The starting design is a 94-residue helical minibinder against the putative monooxygenase YcnE from Alphaproteobacteria, and it sits with its third helix lying across the target's helices and strands.

Target: MLIVTGTVEVSVEGVEKAAKAAQEMVAETVKEPGCLIYEFSQILGHANRFRVYEEWQDQAALEAHFSAPHMAAFQAVLGEVGVTSSDIYRVAGGEKQPLR

Starting design: SEEEELENKLAEEMIEILNEFIEEFDEDLVDEQIENLLRKLKKYKPKSKLAEKFYNFIEFNIDLFYAYDEDPAASAKDDIRFIIKRIKKIVKSR

All the structures and binding effects here are computed predictions, and none comes from a bench measurement.

On binder helix 3, F60 rests against target V8, L78, V83 and S86. Binder Y68 reaches in among target V4, E54, L62, H65, F66 and M71, and hydrogen bonds to E54. At one end of this stretch, binder K53 and N56 hydrogen bond to the target backbone. At the other, a loop puts binder D69 and E70 near target E63. Helix 4 runs alongside, laying F82, R86 and I90 on the target helix that carries A72, Q75, A76 and G79. Each design below is compared with the best one up to that point, which I call the parent sequence.

Introduced together into the starting design, F60M and A67W produce a large loss in predicted binding. The variant cannot be placed on the target with confidence, so there are no new contacts to read. In the parent, binder F60 fills a largely hydrophobic patch, and the backbone of binder A67 hydrogen bonds to target R90. A flexible methionine may be a poor substitute for the ring, or tryptophan may be too bulky for such a close approach. Either mutation could be responsible, and neither is kept.

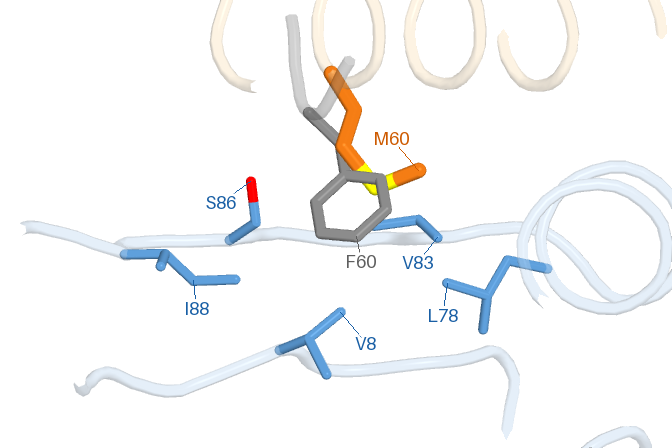
F60M near target V8, L78, V83, S86 and I88, with the old side chain in gray, the new one in orange and target residues in blue. Dashes in these pictures mark polar contacts in a single prediction; only those that persist from model to model count as bonds in the text.

With D69M in the loop after helix 3, the binder's predicted affinity rises sharply. The aspartate holds a negative charge close to target E63, whereas methionine lies against both E63 and target F66. The likely benefit is that one mutation removes a repulsion and adds a nonpolar contact. Elsewhere, the backbone of binder E70 gains a hydrogen bond to target E63 and binder R86 forms a salt bridge with target E80, while binder L64 loses touch with target F66. This design becomes the parent sequence.

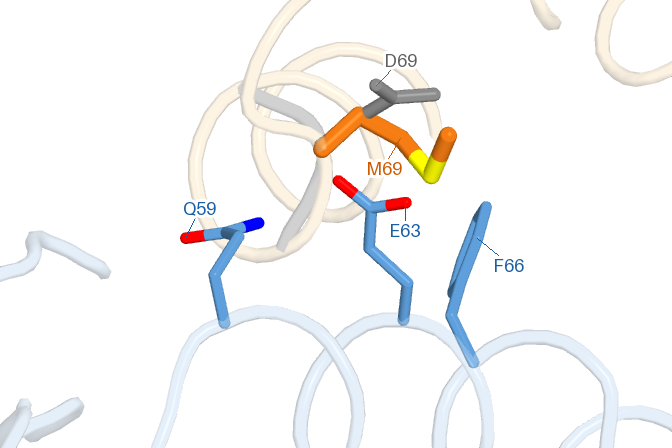
D69M in the binder loop, beside target Q59, E63 and F66.

If the binder is given Y66F, it is expected to bind the target far worse. This helix 3 tyrosine only grazes target R90, and phenylalanine makes no lasting contact with the target. The contacts don't explain such a large drop from removing a hydroxyl, though it is a useful warning that a peripheral residue can still matter. Binder Y66 stays.

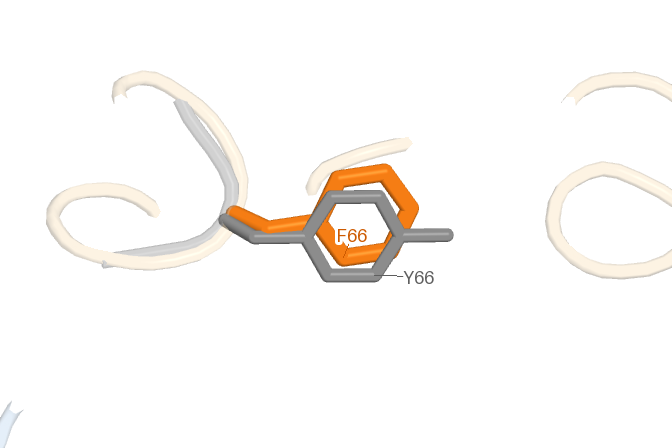
Y66F on the binder, with no target residue near enough to draw.

The modelled complex with the L6E variant is about as tight as the parent's. Position 6 is on binder helix 1, and neither leucine nor glutamate engages the target from there. That probably explains why even a switch from hydrophobic to charged has so little effect. The mutation is not carried forward.

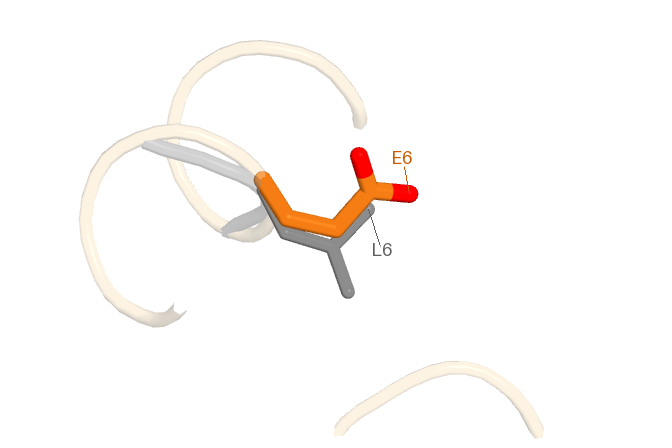
L6E on the binder, where no target residue lies within drawing range.

Under F65L, the interface is predicted to become stronger. Both side chains contact target F66 from helix 3, so that contact does not require an aromatic ring. The smaller leucine may fit more comfortably, but the contacts offer no clear reason for the gain: binder N61 actually loses its hydrogen bond to target Q75, and binder D79 loses contact with target F66. F65L joins D69M in the parent sequence.

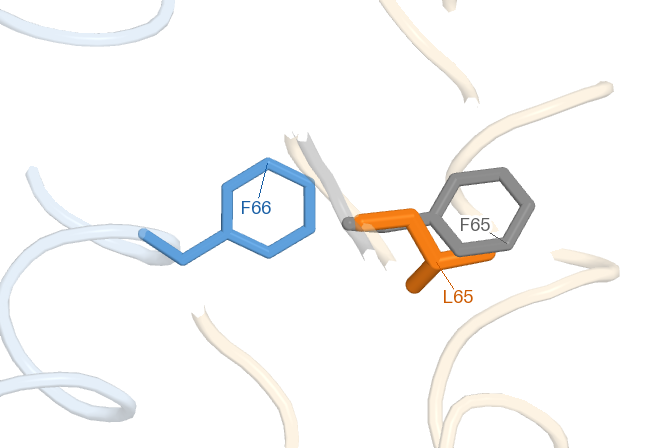
F65L on the binder, next to target F66.

Introduced into this parent, E70D produces no net change in predicted binding. The shorter loop residue still touches target Q59 and keeps the backbone hydrogen bond to target E63, while its charge is no longer close to E63. You might expect that to help, so the result suggests that the repulsion from position 70 costs little. The parent keeps E70.

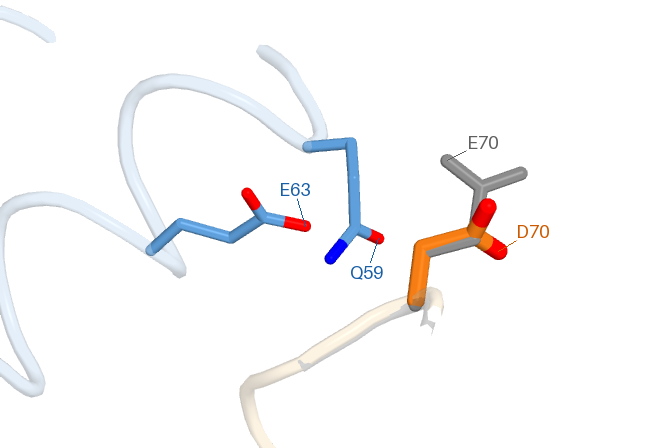
E70D in the binder loop, with target Q59 and E63.

When the binder is modified through K53H and M69H, its computed affinity falls steeply. On helix 3, K53 hydrogen bonds to the backbone of target E80 and lies against E80 and G82, but histidine keeps only the G82 contact. In the loop, H69 still meets target E63 and F66, although a rigid, polar ring may suit that spot less well than methionine. Binder N56 picks up contacts with target V83 and T84, and binder F60 loses its contact with V83. The blame can't be divided between the mutations, and both are dropped.

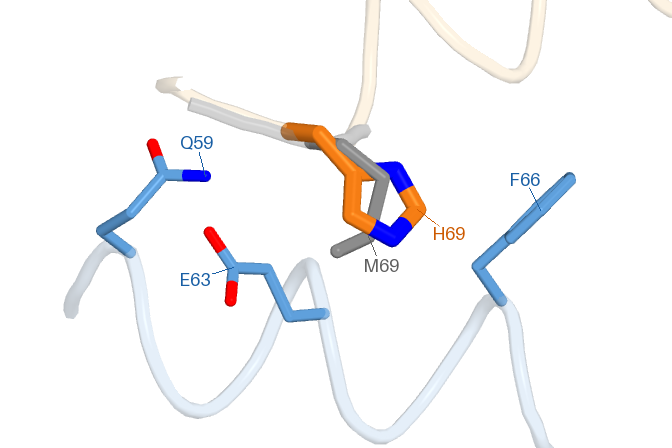
M69H on the binder, with target Q59, E63 and F66.

Given K53H and M69N, the binder is predicted to bind worse than the parent. H53 again loses target E80, the same shifts appear at binder N56 and F60, and N69 only brushes target Q59, E63 and F66. This design differs from the previous one only at position 69, and its loss is smaller. Histidine therefore appears to cost more than asparagine despite touching the target more, so contact alone is a poor guide to fit. The parent is unchanged.

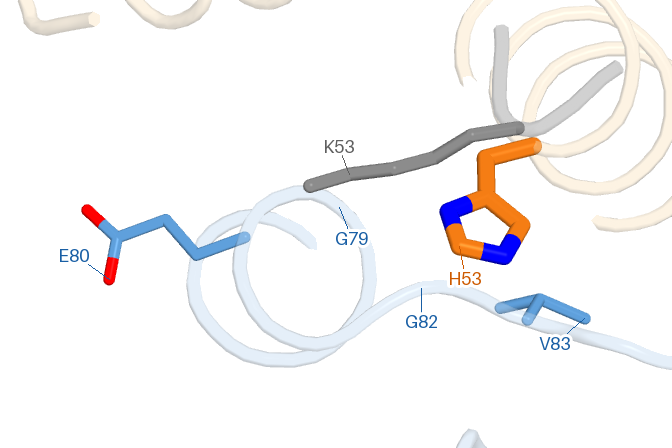
K53H on the binder, with target G79, E80, G82 and V83.

The S75K variant is predicted to hold the target about as tightly as the parent does. On binder helix 4, the serine has no persistent target contact, and the longer lysine just reaches target F66 and S67. Such a glancing touch from a mobile side chain probably buries too little surface to count, and S75 is retained.

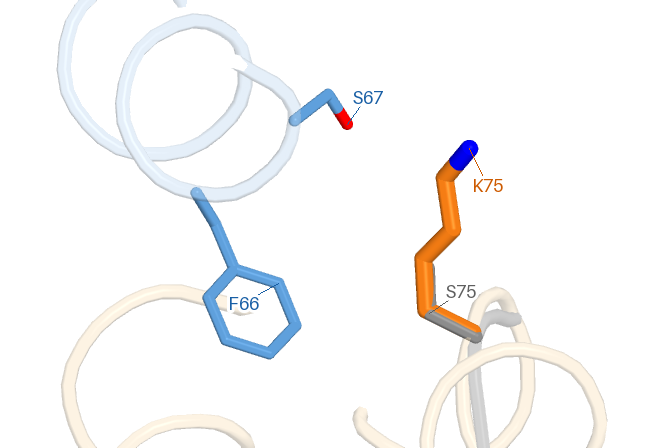
S75K on the binder, near target F66 and S67.

Under N56M, the modelled interface becomes neither stronger nor weaker. This helix 3 asparagine hydrogen bonds to the backbone of target V83, while methionine instead rests along target V83 and T84. It looks like a roughly even trade of a polar interaction for packing. The parent keeps N56.

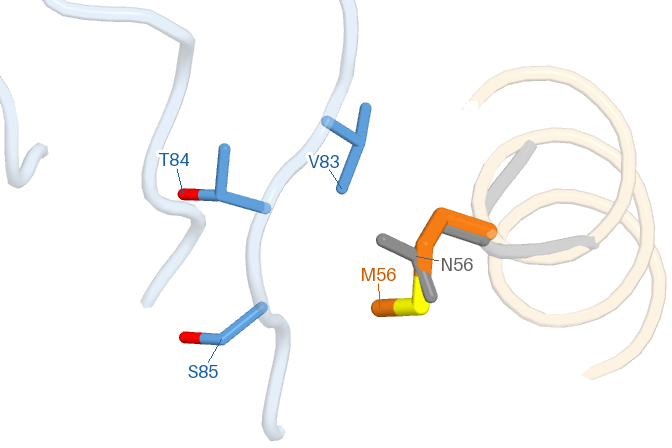
N56M on the binder, alongside target V83, T84 and S85.

Placed in the parent sequence, E70P produces a loss in predicted binding. Proline touches target Q59 and E63, but the backbone hydrogen bond to E63 disappears. Proline has no amide hydrogen and restricts the shape of a loop, either of which could explain this. It also fits the neutral result for E70D, which preserves the bond. Binder N61 regains its hydrogen bond to target Q75 without making up the difference, and the mutation is set aside.

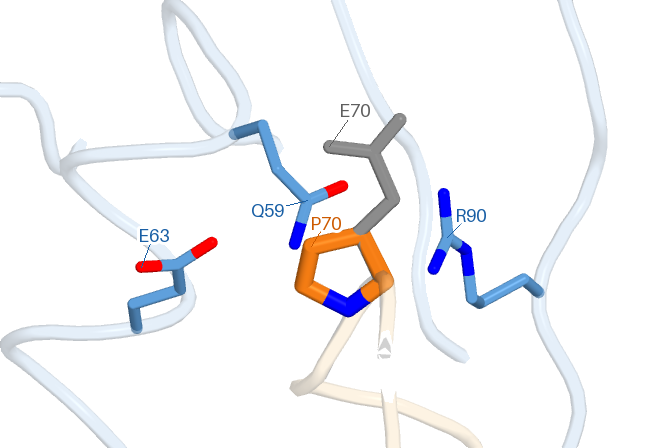
E70P in the binder loop, with target Q59, E63 and R90.

Modified through N61M and R86I, the binder rises in predicted affinity. On helix 3, N61 only skims target Q75, whereas methionine settles against it. On helix 4, isoleucine keeps the arginine's contact with target A76 and gives up the salt bridge to target E80. New contacts also form from binder F57 to target Q75, and from binder L64 and D79 to target F66. Closer nonpolar packing across the face plausibly outweighs an exposed salt bridge, though neither mutation can be credited alone. Both enter the parent sequence.

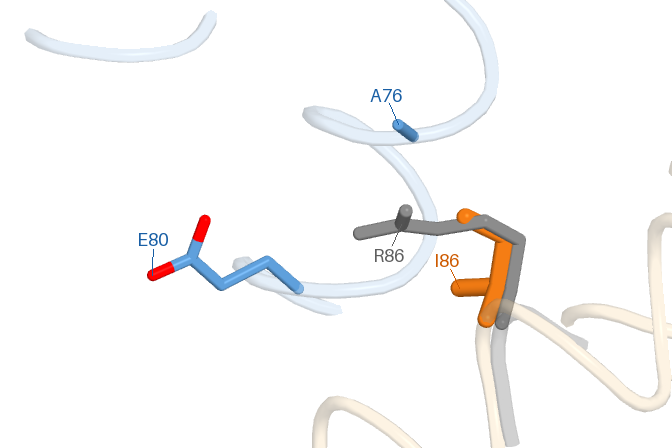
R86I on the binder, with target A76 and E80.

If this parent is given I90Q, it is expected to bind much as before. The helix 4 isoleucine leans on target E80. Glutamine instead hydrogen bonds to the backbone of target G79, and binder I86 gains a contact with that glycine too. As at binder position 56, packing and a bond to the target backbone seem interchangeable here. I90 stays.

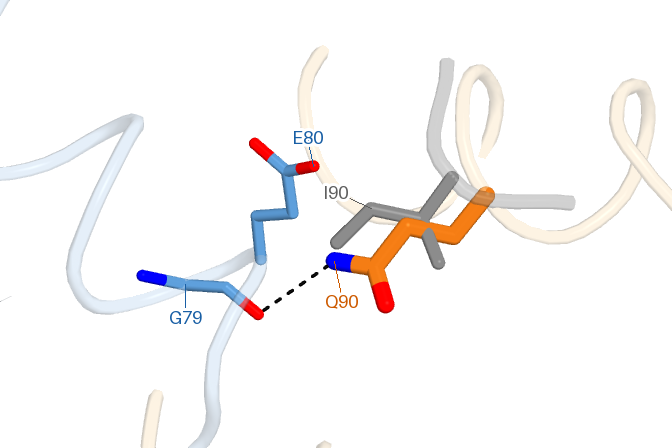
I90Q on the binder, beside target G79 and E80.

The complex with the variant carrying M69H and I86Y is predicted to be far less tight than the parent's. H69 keeps the contacts with target E63 and F66, while Y86 leaves target A76 to lie against G79 and hydrogen bond to its backbone. Binder L65 loses target F66, and binder E70 loses its backbone hydrogen bond to target E63, although its charge also moves clear of that residue. Both designs containing M69H fare very poorly, which makes histidine a suspect, but it is never tested alone and the bulky tyrosine could also unseat the binder. Neither mutation is kept.

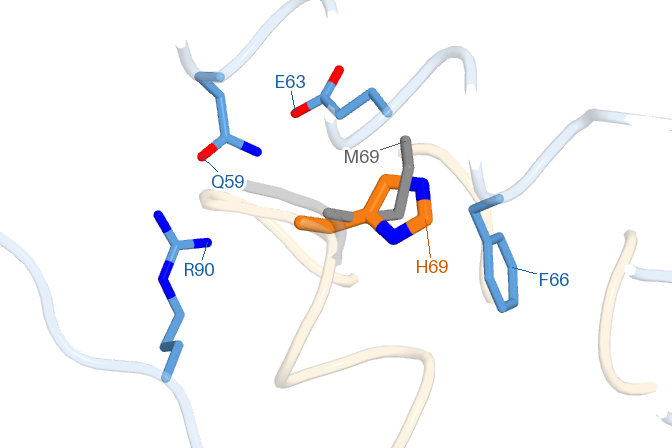
M69H on the binder, shown with target Q59, E63, F66 and R90.

Under D79V, the computed strength of the interface holds steady. Aspartate and valine both touch target F66 from binder helix 4, and the other contacts are unchanged. Unlike binder D69, this aspartate shows no close approach to a negative charge on the target, which may be why a hydrophobic replacement gains nothing. D79 remains.

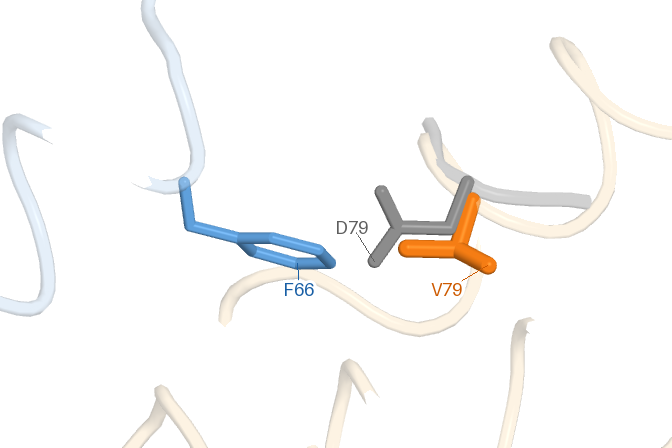
D79V on the binder, next to target F66.

Introduced into the parent sequence, F57Y leaves predicted binding about where it is. Either ring spans target Q75, L78 and G79 from helix 3. Tyrosine adds a hydrogen bond to the backbone of Q75, while binder L64 loses its contact with that residue. The changes may cancel, or the new bond may simply repay the cost of taking the hydroxyl out of water. The parent keeps F57.

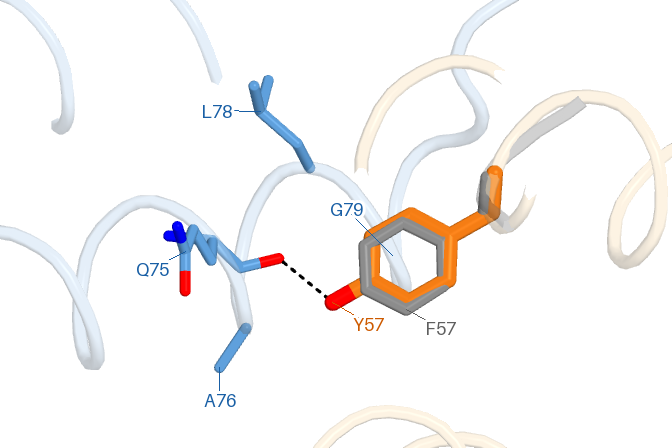
F57Y on the binder, with target Q75, A76, L78 and G79.

The best design overall carries N61M, F65L, D69M and R86I. Its interface is modelled with confidence, and it is predicted to bind far better than the starting design.

Best design: SEEEELENKLAEEMIEILNEFIEEFDEDLVDEQIENLLRKLKKYKPKSKLAEKFYNFIEFMIDLLYAYMEDPAASAKDDIRFIIKIIKKIVKSR

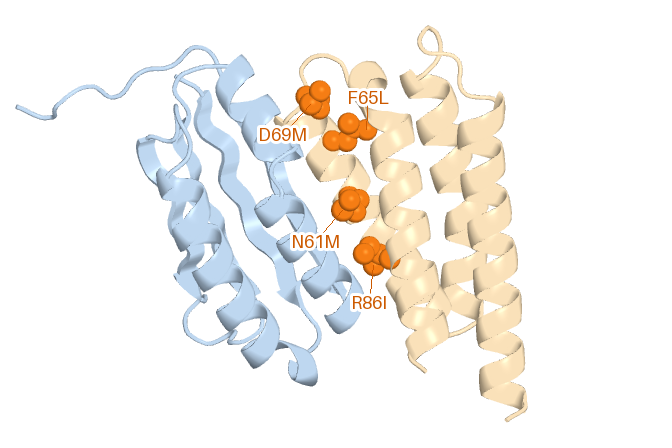
The whole final complex, with the target in pale blue, the binder in pale orange and the side chains that differ from the start as orange spheres.

For this target, the predictions favor a mostly hydrophobic face on helix 3. Binder F60 sits against target V8, L78 and V83, and binder Y68 combines extensive ring contacts with a hydrogen bond to target E54. The case for those two rests mainly on the structure, since Y68 is never mutated and F60 never alone. Around target E63 and F66, the predictions favor methionine over an acid at binder position 69, and leucine over phenylalanine at 65. Over target Q75 and A76, they favor binder M61 and I86 as a pair, with either phenylalanine or tyrosine at 57.

Toward the edges, they favor keeping binder K53 against target E80, tyrosine at binder 66, and a residue at binder 70 that preserves the backbone hydrogen bond to target E63. Binder positions 6, 56, 75, 79 and 90 tolerate the replacements tried without a predicted gain. The changes to avoid, on these predictions, are proline at 70, Y66F, F60M combined with A67W, and the combinations that put histidine or asparagine in place of M69.